A phenylalanine, set on a strand beside a hydrophobic stretch of helix, marked the nanobody's site on the quinol monooxygenase YgiN from Pseudomonadota. All structures and binding effects described here were computed and would need confirmation by experiment.

Target sequence: MYGLIGKFRAVPGQRDALVAILLEDVSAMPGCLSYVVAQDPGDADALWVTEVWDSRASHQASLSLPQVKDAIARAMPLIAGLDQHIETVPAGGYGIRAPG

Starting nanobody: QVQLVESGGGLVQPGGSLRLSCVASGFISLYTLFQDMGWFRQAPGKEREGLSRITGGAQATTSYSDSVKGRFTISRDNAKNTVYLQMNSLKPEDTAVYYCARSKRPTTSDWDFAYWGQGTQVTVSS

A model of the two together, with the target as the first chain:
Amino acid sequence: MYGLIGKFRAVPGQRDALVAILLEDVSAMPGCLSYVVAQDPGDADALWVTEVWDSRASHQASLSLPQVKDAIARAMPLIAGLDQHIETVPAGGYGIRAPG
Amino acid sequence: QVQLVESGGGLVQPGGSLRLSCVASGFISLYTLFQDMGWFRQAPGKEREGLSRITGGAQATTSYSDSVKGRFTISRDNAKNTVYLQMNSLKPEDTAVYYCARSKRPTTSDWDFAYWGQGTQVTVSS
Repeated sequence: MYGLIGKFRAVPGQRDALVAILLEDVSAMPGCLSYVVAQDPGDADALWVTEVWDSRASHQASLSLPQVKDAIARAMPLIAGLDQHIETVPAGGYGIRAPG
Repeated sequence: QVQLVESGGGLVQPGGSLRLSCVASGFISLYTLFQDMGWFRQAPGKEREGLSRITGGAQATTSYSDSVKGRFTISRDNAKNTVYLQMNSLKPEDTAVYYCARSKRPTTSDWDFAYWGQGTQVTVSS
């Protein structure tokens, strides 16, 4: 499994719009086992994305999907910056879809 | 994997100008789109020198080395995944291979650039 944890900084006032865009493509990504978008409770402009994929290759393949490319293009002007980018090797957990 | 390809180098006379481009392609994600970008150069027999850097995001900030400040300008177009270096008032000592790079980390606390292009030659001579 391949994991990603990111903290993004939205342009002030745009966090809700950015969250909505990031949630549009969560159900149709082959090899995606878990995808969670969360608001930062201590920073009104910050949000977190937590991802689990069956492989790095599946995550890379998702970036070619038309709906993912479209979401990235619409999200881009709403993002002021990337505060954290963490790669992990998930060992398992509850609420993660089975690989396959 | 994101590939960086530099272009816009060439032969120019002293006092001339060139504009370099660095196009990012490949598996571009929100995690890689907002990494910091920088320009470096390496002349024959010399160490690679950092020239300028630009932060990611909609509110980008820039910085320059003393050797190029006031003559070179970094900019980026996020929609085209491209970073530019406008080079004015070129001197023979600016002759080098110019490389673009993107940072390994999202923070700009150091010059930790990890992903490099293949370079473009700039030659300043009469």

Numbering is sequential along each chain rather than by an antibody scheme, and all mutations were in the binder. Initially, CDR1 residues Leu30 and Tyr31 met that phenylalanine, target Phe8, while CDR2 bonded to target Ile79 and CDR3 lay along target Leu82 to His85.

## Trial 1: positions 27 and 29

Phe27→Tyr + Ser29→Trp changed CDR1 residues resting on target helix residues Gln60 and Leu63, respectively. Predicted affinity fell. The variant could not be placed reliably, leaving the cause unclear.

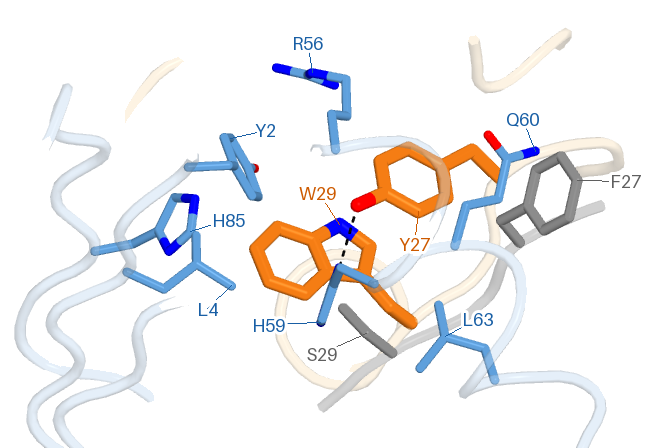
Phe27→Tyr + Ser29→Trp, with old side chains gray, new ones orange and target residues, including Gln60 and Leu63, blue. Only one of the repeated predictions is pictured each time, with dashes for its possible hydrogen bonds; the text goes by what most predictions agree on, which may be fewer bonds.

## Trial 2: positions 27 and 56

Phe27→Ile + Gly56→Phe replaced the ring against target Gln60 and a CDR2 glycine grazing target Ala80. The variant was expected to be a weaker binder. No dependable complex emerged to explain why.

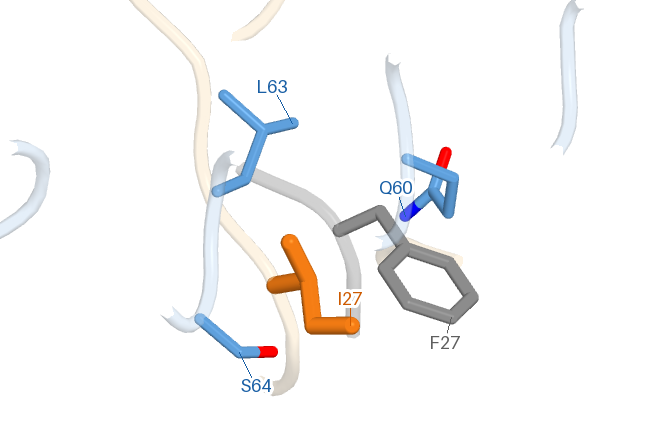
Phe27→Ile near target Gln60, Leu63 and Ser64.

## Trial 3: positions 29 and 57

Ser29→Arg + Gly57→Asn enlarged the serine on target Leu63 and a glycine skimming target Ile79 to Gly81. The pair was predicted to be strongly deleterious. Its binding geometry was uncertain, so neither mutation could be blamed.

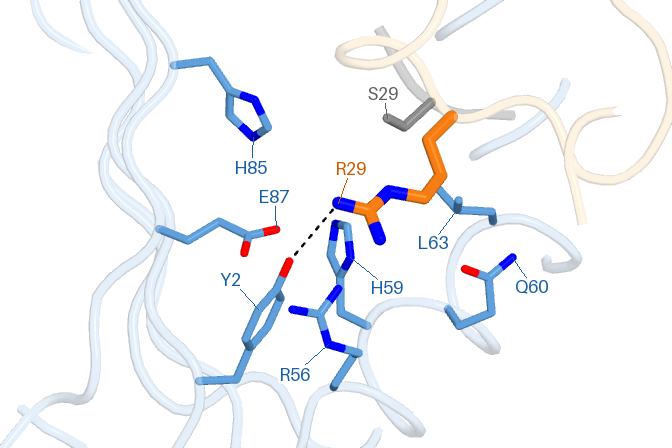
Ser29→Arg near target His59, Gln60 and Leu63.

## Trial 4: positions 31 and 58

In Tyr31→His + Ala58→Met, the original tyrosine touched target Leu4, Gly6, Phe8 and His85 and hydrogen-bonded to Glu51, while the alanine shared a backbone hydrogen bond with target Ile79. Predicted affinity fell sharply. Smaller, more polar histidine may have filled the tyrosine's site poorly, but no reliable structure supported this.

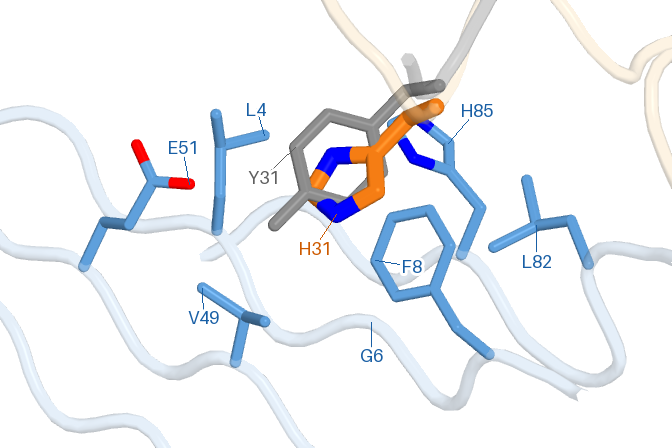
Tyr31→His among target Phe8, Glu51 and His85.

## Trial 5: positions 108 and 112

Thr108→Ser + Asp112→Glu altered CDR3 residues without persistent target contacts. The change was predicted to be neutral and was not kept. Neither replacement engaged the target, consistent with conservative substitutions outside the interface.

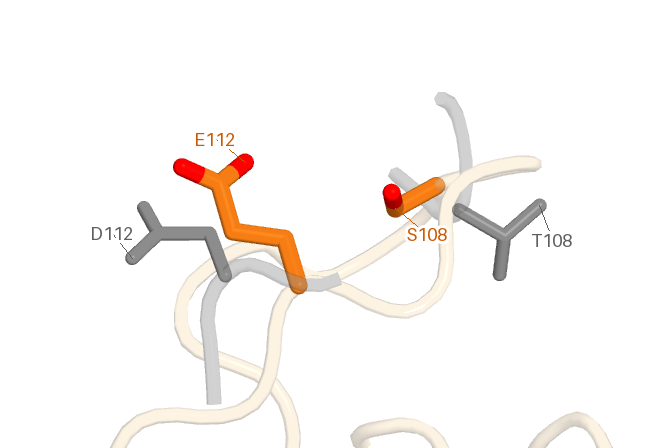
Thr108→Ser + Asp112→Glu, with no target residue close enough to draw.

## Trial 6: positions 59 and 107

Gln59→Gly + Thr107→Asn changed a CDR2 residue brushing target Pro12 and Ala80 and a CDR3 residue brushing target Asp83. Predicted affinity rose, and the variant became the parent sequence.

Gly59 made no lasting contact, Asn107 lightly touched target Leu82 and Asp83, and binder Ala58 gained a backbone hydrogen bond to target Ala80. Closer backbone pairing may have helped, although the mutations were not tested separately.

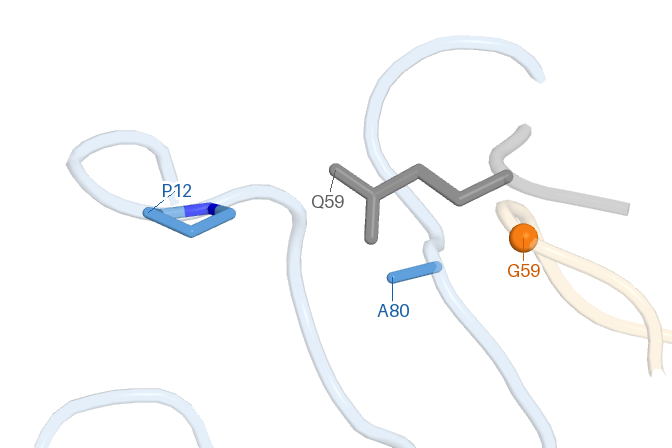
Gln59→Gly near target Pro12 and Ala80.

## Trial 7: positions 29 and 34

Ser29→Asp + Phe34→Leu replaced the serine on target Leu63 and the ring against target Met76 and Ile79. The pair was predicted to be beneficial and was carried forward.

Asp29 added target His59, a plausible polar partner. Leu34 retained the ring's contacts and also reached target Phe8 and Leu82, suggesting that a branched side chain fitted this hydrophobic patch better. Binder Leu30 traded target Ala75 for Met76, and binder Tyr31 moved its hydrogen bond from target Glu51 to the Gly6 backbone. The bond from Ala58 to target Ala80 was lost.

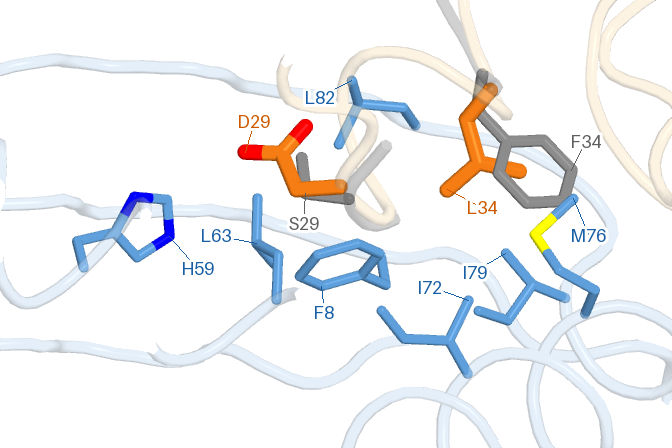
Ser29→Asp + Phe34→Leu with target Phe8, His59, Leu63 and Met76.

## Trial 8: positions 28 and 57

Ile28→Tyr + Gly57→Leu enlarged residues in marginal contact with target Leu63 and Ile72, and Ile79 and Ala80, respectively. A much weaker binder was expected.

Tyr28 remained peripheral, while Leu57 pressed against target Ala80 and Gly81. Binder Ala58 lost its bond to target Ile79, and Tyr31 switched back to target Glu51. Bulk at position 57 probably disturbed the backbone pairing.

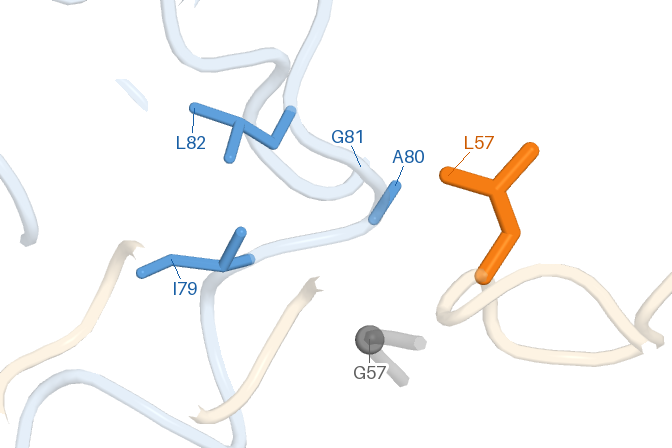
Gly57→Leu beside target Ile79, Ala80 and Gly81.

## Trial 9: positions 27 and 57

Phe27→Arg + Gly57→Met replaced the ring on target Gln60 and the glycine skimming target Ile79 and Ala80. Predicted affinity fell steeply, and no trustworthy arrangement was found. Every replacement of Gly57 accompanied a large loss, hinting at a need for glycine, though none was tested alone.

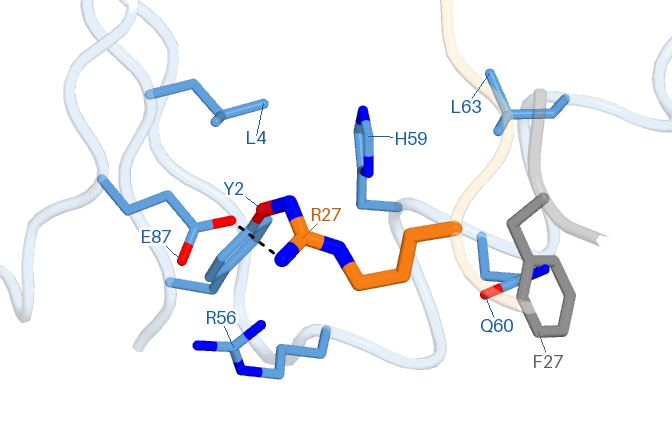
Phe27→Arg near target Arg56, His59 and Gln60.

## Trial 10: positions 27 and 29

Phe27→Tyr + Asp29→Tyr changed the ring on target Gln60 and the aspartate against target His59 and Leu63. This combination was predicted to be deleterious. Tyr27 added target Arg56, His59 and Leu63, hydrogen-bonding to His59, and Tyr29 kept the aspartate's partners. These richer contacts did not explain the loss.

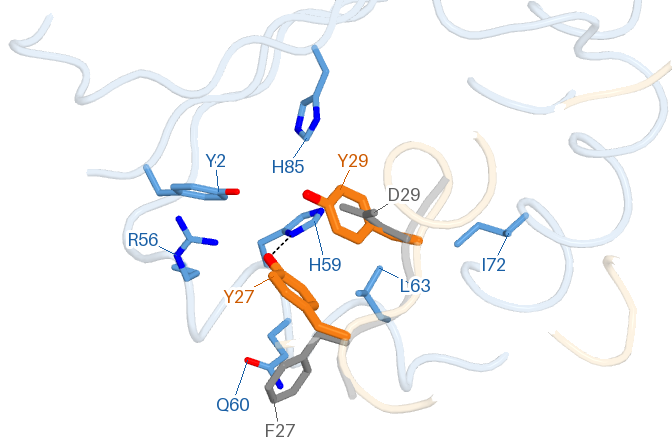
Phe27→Tyr + Asp29→Tyr beside target Arg56, His59, Gln60 and Leu63.

## Trial 11: positions 58 and 59

Ala58→Val + Gly59→Gln changed the alanine bonded to target Ile79 and restored glutamine where glycine had no stable contact. The variant was expected to be a stronger binder and became the parent sequence.

Val58 lay against target Pro77 and Ala80 and formed backbone hydrogen bonds with Ile79 and Ala80. Gln59 also touched target Ala80 and paired with its backbone. Valine's preference for extended conformations may have supported this pairing.

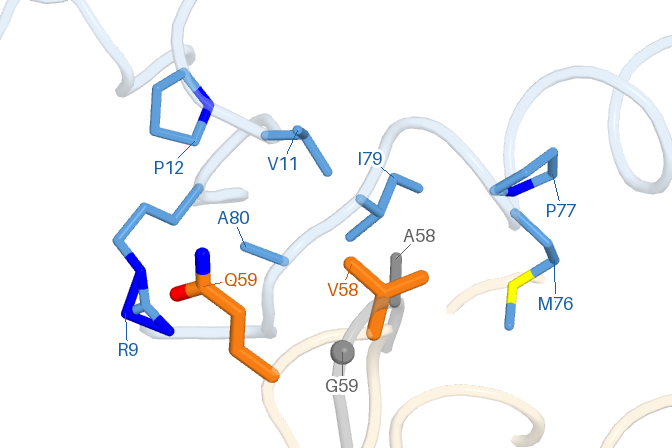
Ala58→Val + Gly59→Gln beside target Pro77, Ile79 and Ala80.

## Trial 12: positions 31 and 106

In Tyr31→Met + Pro106→Thr, the tyrosine had bonded to target Gly6 and touched Phe8, Leu82 and His85, while the proline covered target Leu82 to His85. Predicted affinity fell.

Met31 kept those neighbours without the hydrogen bond. Thr106 bonded to the target backbone from Leu82 to Gln84, but binder Asn107 lost its bond to target Leu82. The new polar contacts apparently did not repay the losses.

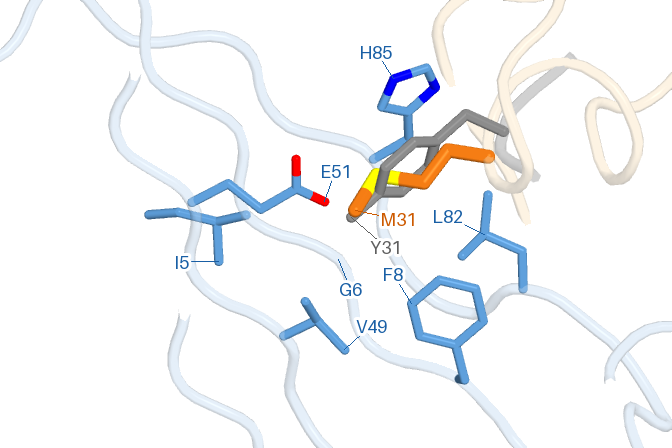
Tyr31→Met among target Gly6, Phe8, Leu82 and His85.

## Trial 13: positions 31 and 59

Tyr31→Val + Gln59→Val shortened the residues bonded to target Gly6 and Ala80, respectively. The result was expected to be a far weaker binder. Val31 touched target Leu82 and His85 but seemed too short to reach Gly6 and Phe8. Both Val59 and its neighbour Val58 lacked the former backbone bonds to target Ala80.

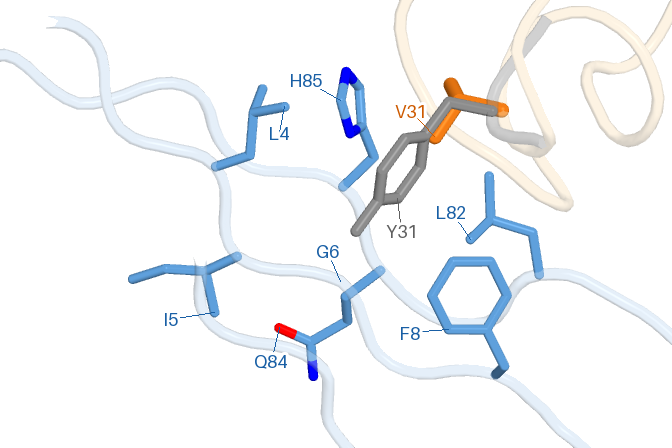
Tyr31→Val with target Gly6, Phe8, Leu82 and His85.

## Trial 14: positions 27 and 58

Phe27→Lys + Val58→Phe replaced the ring on target Gln60 and the valine against target Pro77 and Ala80. Together they were predicted to be deleterious. Lys27 touched target Gln60 and Leu63. Phe58 kept its backbone bonds but met target Val11 instead, perhaps being too large for valine's niche.

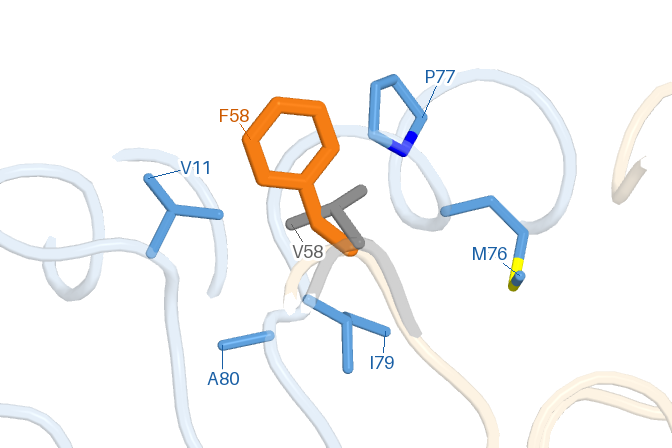
Val58→Phe near target Val11, Pro77 and Ala80.

## Trial 15: positions 27 and 30

Phe27→Trp + Leu30→Asp altered the ring on target Gln60 and a leucine nestled among target Phe8, Ile72, Met76 and Ile79. Predicted affinity fell markedly.

Trp27 kept the ring's contact, but Asp30 touched only target Leu63. Binder Asp29 lost its helix contacts and Tyr31 its bond to target Gly6. A charge was probably too costly to bury in the leucine's pocket.

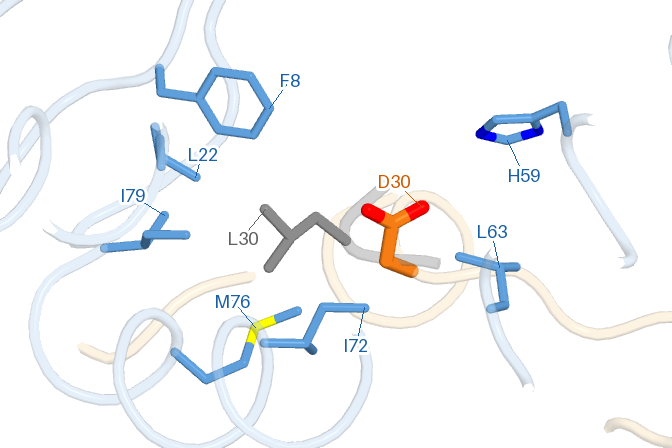
Leu30→Asp with target Phe8, Leu63, Ile72 and Met76.

## Trial 16: positions 34 and 56

Leu34→Phe + Gly56→Leu changed the leucine against target Phe8, Met76, Ile79 and Leu82 and a glycine grazing target Ala80 and Gly81. The pair was predicted to be highly deleterious, and the complex was poorly defined. Earlier parent sequences had accommodated Phe34, casting suspicion on bulk at position 56.

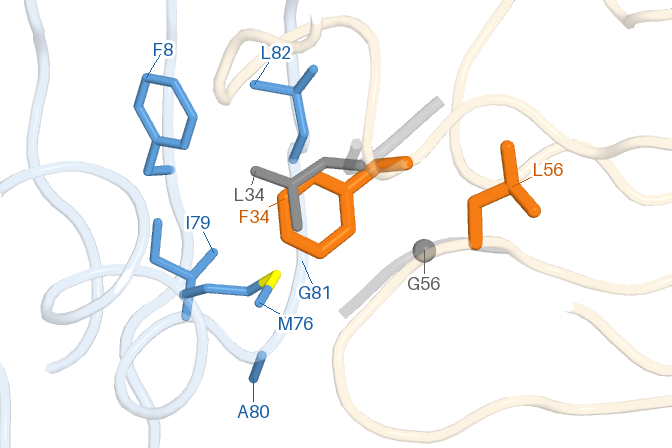
Leu34→Phe + Gly56→Leu near target Phe8, Met76, Ala80 and Gly81.

## Trial 17: positions 59 and 107

Gln59→Val + Asn107→Thr replaced residues hydrogen-bonded to the target backbone at Ala80 and Leu82, respectively. A weaker binder was expected. Both bonds disappeared, as did the one from binder Val58 to target Ala80, which plausibly accounted for the decline.

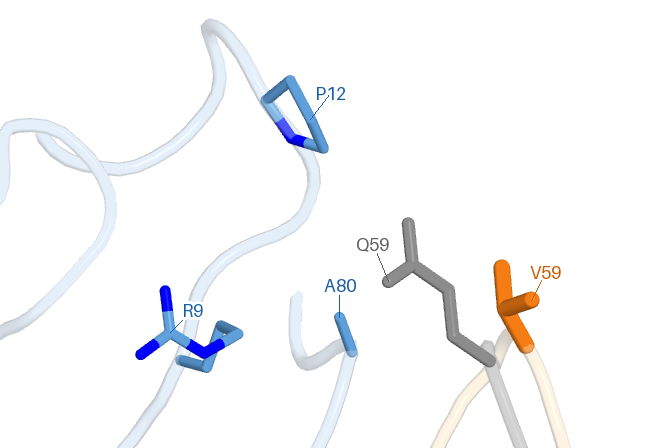
Gln59→Val near target Arg9, Pro12 and Ala80.

## Trial 18: positions 27 and 30

Phe27→Trp + Leu30→Asn changed the ring on target Gln60 and the leucine in the pocket beside target Phe8. Predicted affinity fell substantially.

Trp27 only brushed target Gln60 and Leu63, and Asn30 left the pocket to graze target His59 and Leu63. Binder Tyr31 again lost its bond to target Gly6. Even an uncharged polar residue seemed unsuitable at position 30.

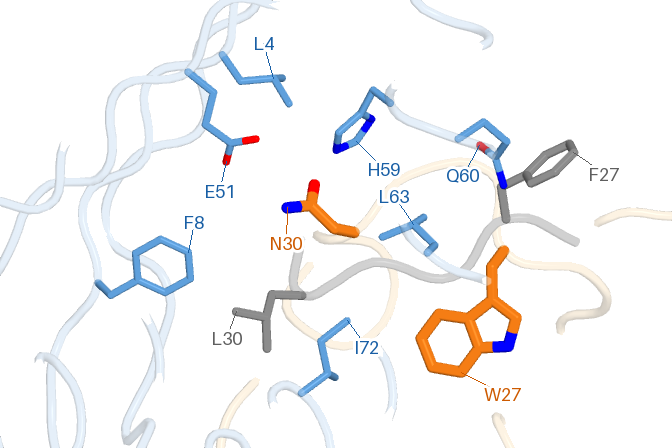
Phe27→Trp + Leu30→Asn with target Phe8, His59, Gln60 and Leu63.

## Trial 19: positions 31 and 59

Tyr31→Trp + Gln59→Arg enlarged the residues bonded to target Gly6 and Ala80. The variant was expected to be a much weaker binder. Arg59 preserved glutamine's contacts, whereas Trp31 added target Leu4 but lost the Gly6 hydrogen bond. This suggested that tyrosine's shape and hydroxyl mattered, although arginine's charge could have contributed.

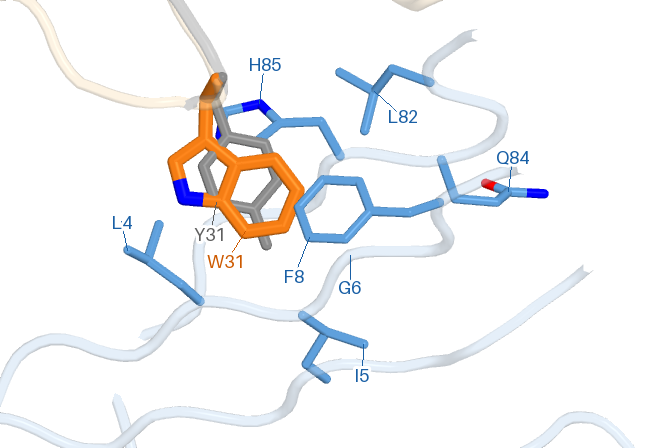
Tyr31→Trp among target Leu4, Gly6, Phe8 and His85.

## What the predictions favored

The best design came from trial 11 and differed from the start by Ser29→Asp + Phe34→Leu + Ala58→Val + Thr107→Asn. It was expected to be a far stronger binder than the start, with a confidently modelled interface.

Final sequence: QVQLVESGGGLVQPGGSLRLSCVASGFIDLYTLLQDMGWFRQAPGKEREGLSRITGGVQATTSYSDSVKGRFTISRDNAKNTVYLQMNSLKPEDTAVYYCARSKRPNTSDWDFAYWGQGTQVTVSS

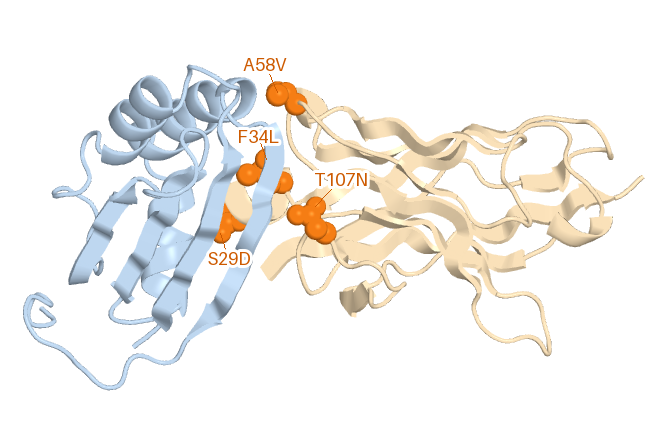
The final complex, with the target pale blue, the binder pale orange and side chains differing from the start as orange spheres.

The predictions favored a hydrophobic CDR1 core, with leucines at binder positions 30 and 34 against target Phe8, Met76 and Ile79, and Tyr31 combining ring contacts with a hydrogen bond to target Gly6. Binder Phe27 and Asp29 covered the target helix bearing His59, Gln60 and Leu63. Bonds to the target backbone completed the interface, from compact Val58 and Gln59 at target Ile79 and Ala80, and from Asn107, beside Pro106, at target Leu82.

The predictions disfavored polar residues at binder position 30, replacement of Phe27 or Tyr31, side chains at Gly56 or Gly57, phenylalanine at 58 and valine at 59. Because mutations were always paired, these individual preferences remained inferences.